Changing a nanobody against a fungal Arf GTPase activating protein

The starting design is a 116-residue nanobody (VHH) that the modelling cannot place on its target with any certainty. That target is a fungal Arf GTPase activating protein, possibly just one domain of it. All structures and binding effects here are computed, and experiments would be needed to confirm them.

Target sequence: MSNKELTKQEITDVFKKLKAARRENKACFDCGAKNPTWSSVTFGVYLCLDCSAVHRNMGVHITFESNRSVVLDSWTVDQLRIMKVSGNANAAEWFRAHGTGNYKDAKAKYTSSAGVKYRVRIKRLCVGVS

Starting nanobody: QVQLQESGGGLVQPGGSLRLSCAASGDVSNILAMGWYRQSPGKQRELVATIFRDGSTEHVYSVKGRFTISRENAKNAWYLQMNSLKPEDTGVYYCHAVDWRNRDSWGQGTQVTVSS

Backbone model:
Amino acid sequence: MSNKELTKQEITDVFKKLKAARRENKACFDCGAKNPTWSSVTFGVYLCLDCSAVHRNMGVHITFESNRSVVLDSWTVDQLRIMKVSGNANAAEWFRAHGTGNYKDAKAKYTSSAGVKYRVRIKRLCVGVS
Amino acid sequence: QVQLQESGGGLVQPGGSLRLSCAASGDVSNILAMGWYRQSPGKQRELVATIFRDGSTEHVYSVKGRFTISRENAKNAWYLQMNSLKPEDTGVYYCHAVDWRNRDSWGQGTQVTVSS
Repeated sequence: MSNKELTKQEITDVFKKLKAARRENKACFDCGAKNPTWSSVTFGVYLCLDCSAVHRNMGVHITFESNRSVVLDSWTVDQLRIMKVSGNANAAEWFRAHGTGNYKDAKAKYTSSAGVKYRVRIKRLCVGVS
Repeated sequence: QVQLQESGGGLVQPGGSLRLSCAASGDVSNILAMGWYRQSPGKQRELVATIFRDGSTEHVYSVKGRFTISRENAKNAWYLQMNSLKPEDTGVYYCHAVDWRNRDSWGQGTQVTVSS
């Protein structure tokens, strides 16, 4: 079931579950700041406000605040599936396995071959509800 | 955004071969990856193979060694060479593209039937 409208409470419950299940989702993927309130749907990672602004300036991401904004109601089932199949831990493992885990320049990391392959990979995992 | 059209499906005996083609038009210069998916009746659509902008490819385990994804940039065309076909390969095969804005494009599918 793709792009079915969800209630705000349903979306909130999904994010609570995702963050409770994996502690890595409780820290910013890029800088480690606690309690990130934004998400990159393109890479399925959680970001603090400052790091989400860096991603927006790279021109390659849609970022939504996961807990506390009017944009929460605009999350689709497909976008939530991205967050479920990815998450900070899976993204970190991928970038480490592809030689980019220690990159400090966000643009270099996310526009690299590894970054391009990862964002395609997680979309592929969400096709057909599998 | 890009438009995709598959062709090359058909009926073939087990052990046979087919080559599927996917023609792309529109904003083809911004494609990050192309893929082939397949769907049997009553089942979920599943990934078969992916080719990335840098030319690297990935194939799922069940088709590795039998299927090969490739591309011909001059024609904006992508192919799935399917060898040693089995009845379980039967299904509708879809060409899929992901562009740099993370948009998905799908063809309408081409039927592949493997049976004696």

Residues are numbered sequentially along each chain, not by an antibody scheme. Each mutant is made from, and compared with, the best design so far, called the template.

Does F52->L make this nanobody a better binder? No, it is predicted to be a worse one. The change swaps an aromatic ring in CDR2 for a smaller, branched hydrophobic side chain. Neither version has a reliable placement, so no contact can explain the drop. The starting design remains the template.

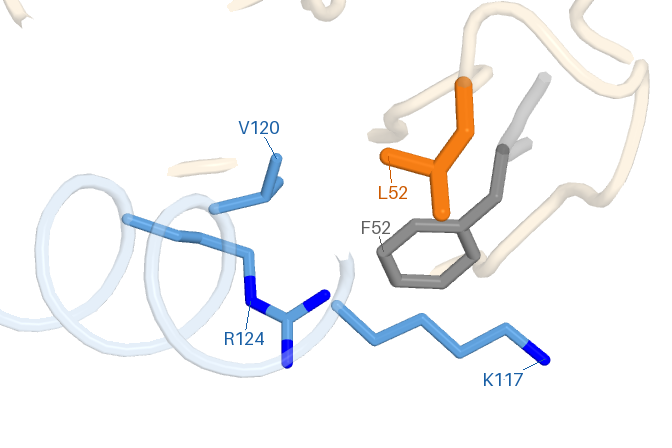
F52->L near target K117, V120 and R124, with the old side chain gray, the new one orange and target residues blue. In every panel, a dashed line is a polar contact in that particular model; only those that persist from model to model count as bonds in the text.

Does the A33->S/F52->Q mutant lose affinity for the target? Yes, the prediction is that affinity is lost. It adds a hydroxyl in CDR1 and replaces the CDR2 ring with a polar amide. The placement is still uncertain, and the two effects cannot be separated. Neither change is kept.

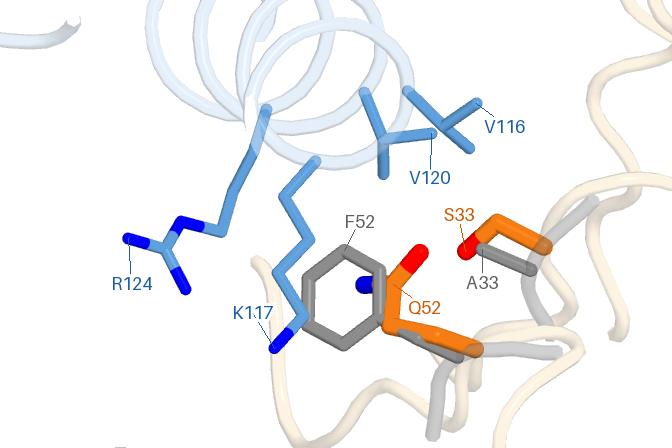
A33->S/F52->Q with target V116, K117, V120 and R124.

Does F52->V/R101->I strengthen the nanobody's hold on the target? No, computed binding gets weaker. Position 52 shrinks and CDR3 gives up a positive charge, again without a dependable pose to interpret. The mutants so far all remove F52, which hints that its ring is useful. The template stays as it is.

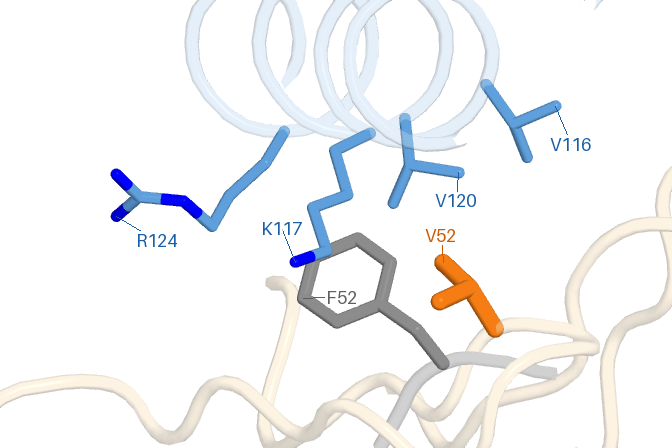
F52->V with target V116, K117, V120 and R124.

True or false: V98->L strengthens binding to the target. True, predicted binding improves. The nanobody now settles into a definite pose, with L98 in CDR3 resting against V120 and K123 on a target helix. Leucine reaches farther than valine, which plausibly lets it cover both V120 and the hydrocarbon part of the lysine. This mutant becomes the template.

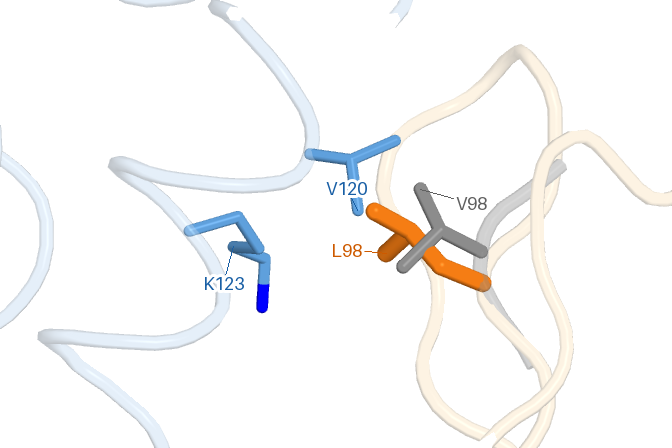
V98->L with target V120 and K123.

Is it true that F52->H/S56->N would leave binding unaffected? No, modelled binding would drop sharply. In the template's CDR2, F52 lies against target K117 and V120, while S56 hydrogen-bonds to K117. The mutant has no reliable pose. A smaller, more polar ring may suit that hydrophobic contact poorly, but the asparagine could also be responsible. Both changes are discarded.

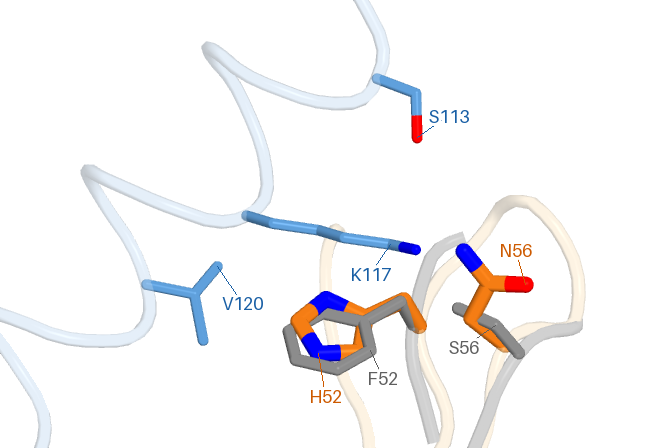
F52->H/S56->N laid onto the template's pose, with target S113, K117 and V120.

Does S56->E make the nanobody a better binder? No, a far worse one by prediction. The serine's hydrogen bond to target K117 goes, along with any trustworthy placement. Glutamate might be expected to pair well with lysine, so the contacts do not explain this result. Perhaps the longer side chain does not fit this template's pose. S56 stays for now.

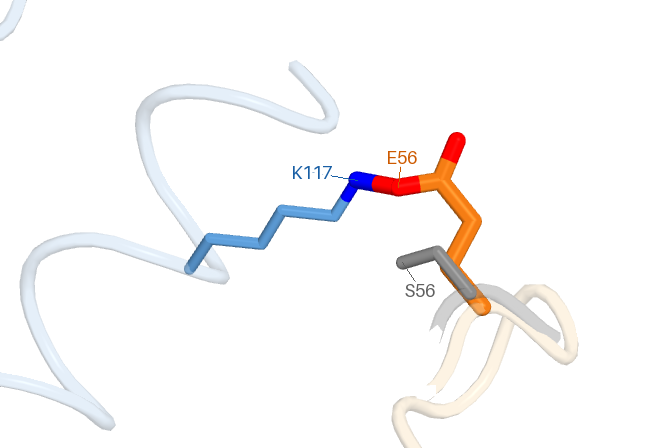
S56->E with target K117.

Does the D54->N mutant lose affinity? Yes, its computed affinity falls steeply. D54 in CDR2 hydrogen-bonds to target S113, and with asparagine there the pose becomes uncertain. The two side chains are almost the same shape, so the likely difference is the negative charge, which suits a target surface rich in lysine and arginine. D54 is retained.

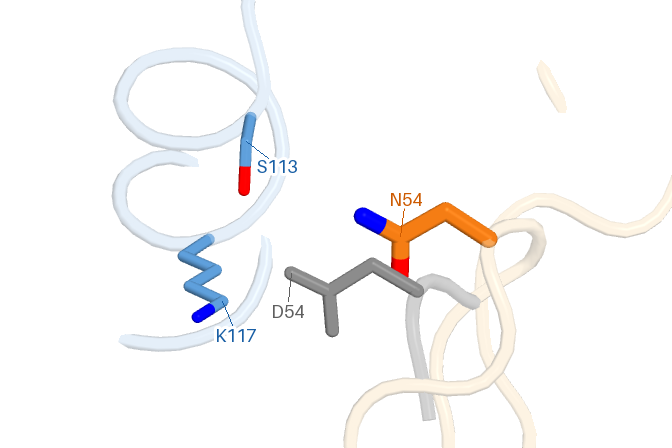
D54->N with target S113 and K117.

Does H96->D/N102->Q strengthen the hold on the target? Yes, it is predicted to strengthen binding. Both positions are in CDR3. H96 has no stable contact, whereas D96 forms a salt bridge with target R124. N102 hydrogen-bonds to target R119 and, through backbone, to K123. The longer Q102 concentrates on R119, lying against it and hydrogen-bonding to both its side chain and its backbone.

The pose also shifts. Binder L32 meets V120, framework Y37 leans on R124 and hydrogen-bonds to its backbone, and binder D104 loses a salt bridge with K123. The new charge pair at R124 is an appealing explanation, though neither change is tested alone here. Both enter the template.

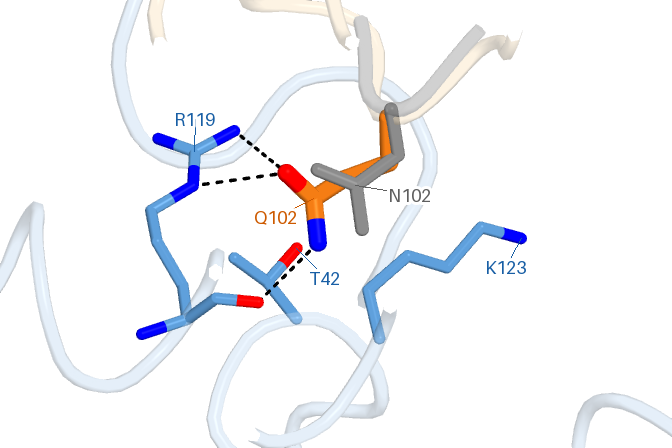
N102->Q with target T42, R119 and K123.

True or false: S56->E/D104->L strengthens binding. True, binding improves in the model. Where S56 offers target K117 a hydrogen bond, E56 makes a salt bridge with it and also hydrogen-bonds to target H98. In CDR3, D104 only grazes K123, R124 and V127, and L104 likewise just brushes the last two. Binder Q44 gains contact with G128 and D54 with K117, while L32 leaves V116 and W100 loses a backbone hydrogen bond to R119.

The same glutamate fared badly on the earlier template. The shifted pose, the accompanying leucine or both may account for the difference, a reminder that a change depends on its surroundings. Both changes are carried forward.

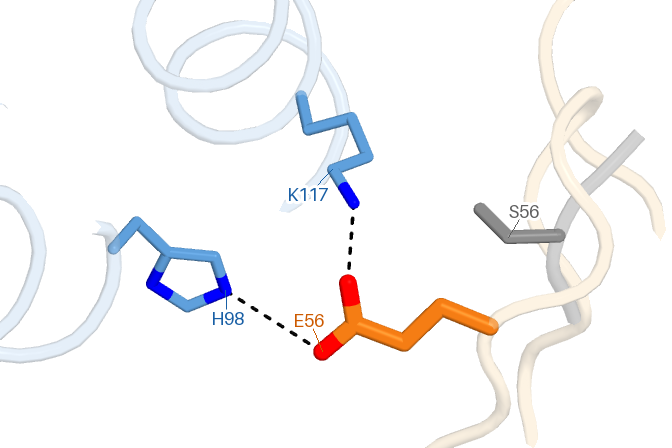
S56->E with target H98 and K117.

Is it true that D54->K/L98->K would leave binding unaffected? No, predicted binding would fall a long way. In the template, D54 forms a salt bridge with target K117, and L98 nestles among V120, K123 and R124. The mutant cannot be placed reliably. Each new lysine would face positive charge, and one would replace a hydrophobic contact, so either could be to blame. The template is unchanged.

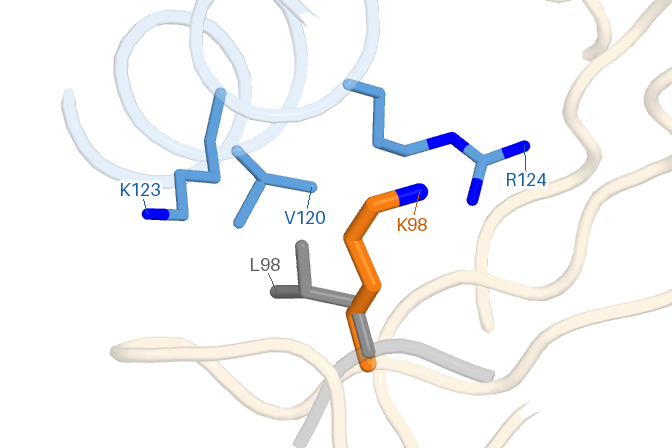
L98->K laid onto the template's pose, with target V120, K123 and R124.

Does G35->T/E56->T make the nanobody a better binder? No, the model makes it a worse one. Position 35 in CDR1 only skims target R124 as either residue. T56 hydrogen-bonds to K117 but gives up the glutamate's salt bridge and its bond to H98. Elsewhere, binder L32 moves from V120 to R119, A33 meets V120, D54 hydrogen-bonds to S113, and Y37 loses its hold on R124. The lost charge pair may be the cost, though added bulk at 35 could contribute. Neither change is kept.

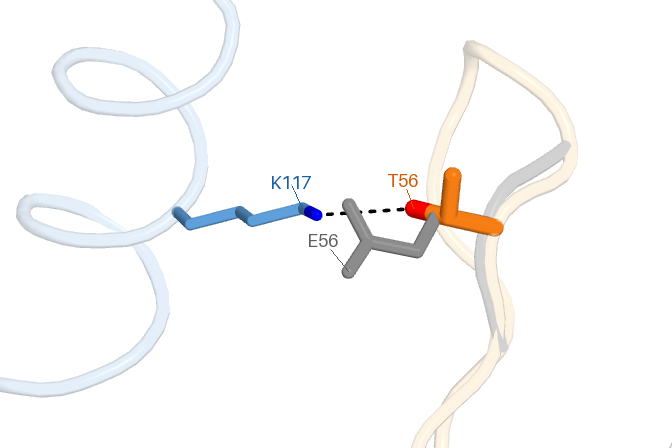
E56->T with target K117, the template laid onto the mutant's pose.

Does the Q102->N/L104->D mutant lose affinity? Yes, a large loss is predicted. Restoring these starting residues brings back their old interactions: N102 hydrogen-bonds to target R119 and through backbone to K123, and D104 forms a salt bridge with K123. Binder L32, A33 and M34 gain contacts too. The framework, however, loses Y37's bond to the R124 backbone, Q44's contact with G128 and L47's with L125. This suggests that the polar gains come with a poorer overall fit. Q102 and L104 stay.

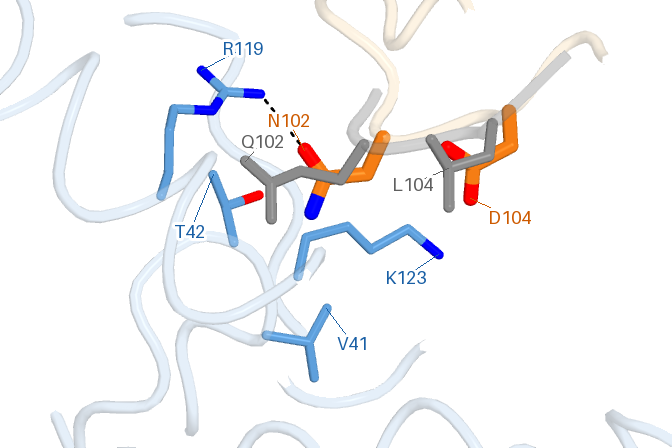
Q102->N/L104->D with target V41, T42, R119 and K123, the template laid onto the mutant's pose.

Does L98->F/L104->F strengthen the hold on the target? Yes, computed binding gets stronger. F98 keeps the leucine's partners, target V120, K123 and R124, while F104 presses against R124 and V127, which L104 hardly reaches. Binder F52 trades R121 for W94, A49 loses a backbone hydrogen bond to R124, and Q102 comes away from R119. Broad rings probably cover the valines and the long basic side chains more fully, although the gain belongs to the pair. This mutant becomes the template.

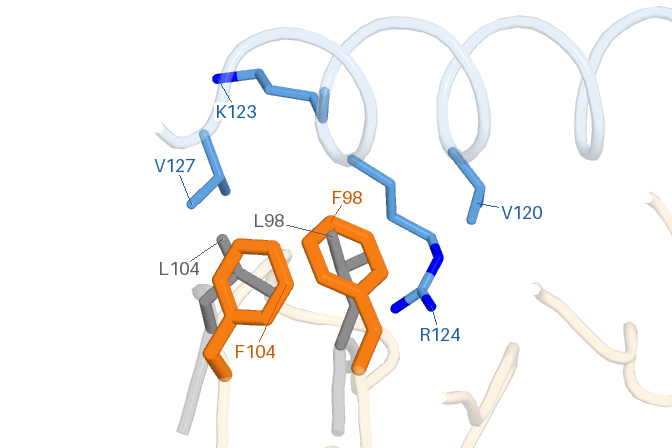
L98->F/L104->F with target V120, K123, R124 and V127.

True or false: F52->E/D54->Y strengthens binding. False; predicted binding gets much weaker. The template's F52 sits against target W94, K117 and V120, and D54 pairs with K117. The mutant has no dependable pose. CDR2 still has an acid and a ring, but in exchanged places, which suggests that position matters more than composition. Both changes are dropped.

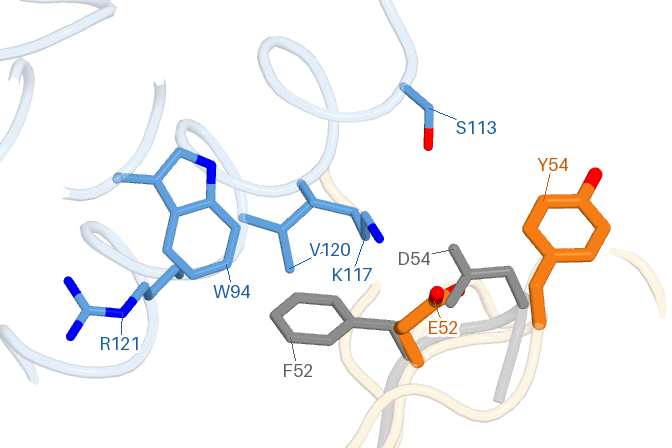
F52->E/D54->Y laid onto the template's pose, with target W94, S113, K117, V120 and R121.

Is it true that E56->R would leave binding unaffected? No, it is expected to drop severely. E56 lies against target H98, hydrogen-bonds to it and forms a salt bridge with K117. With arginine, the placement is no longer reliable, most likely because a bulky positive side chain now faces the lysine. E56 is retained.

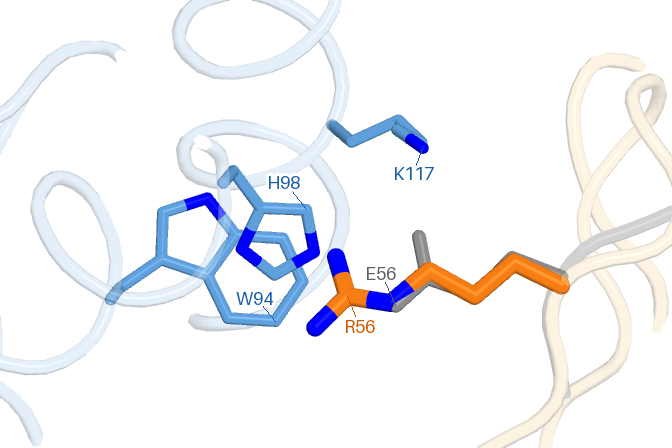
E56->R laid onto the template's pose, with target W94, H98 and K117.

The best design overall is therefore the L98->F/L104->F mutant, which differs from the start by S56->E/H96->D/V98->F/N102->Q/D104->F. Its interface is modelled with confidence, and its predicted binding is far better than the start's.

Final nanobody: QVQLQESGGGLVQPGGSLRLSCAASGDVSNILAMGWYRQSPGKQRELVATIFRDGETEHVYSVKGRFTISRENAKNAWYLQMNSLKPEDTGVYYCDAFDWRQRFSWGQGTQVTVSS

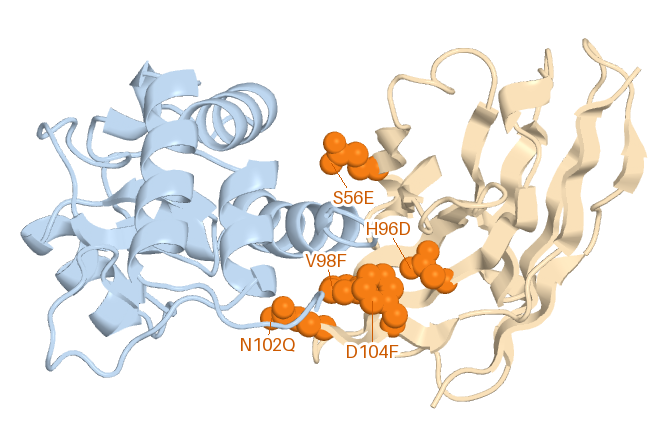
The whole final complex, with the target pale blue, the nanobody pale orange and side chains that differ from the start as orange spheres.

What does this target want from a binder? The predictions favor acids facing its basic side chains: binder D54 and E56 at target K117, E58 at R121, and D96 at R124. They also favor aromatic rings on the hydrophobic surface between those charges, with F52 at W94, K117 and V120, F98 at V120, K123 and R124, and F104 at R124 and V127. Binder L32 and T50 add contacts with V120 and R124 respectively, and framework Y37, Q44 and L47 hold the stretch from R124 to G128.

The predictions argue against replacing F52, removing the charge at 54, or bringing positive side chains up to this already positive face. Nor do they reward every added acid. E56 appears in an improvement only on a later template, and the mutant that restores D104 fares much worse despite its salt bridge, so a charge pair seems to help only when the rest of the interface can stay seated.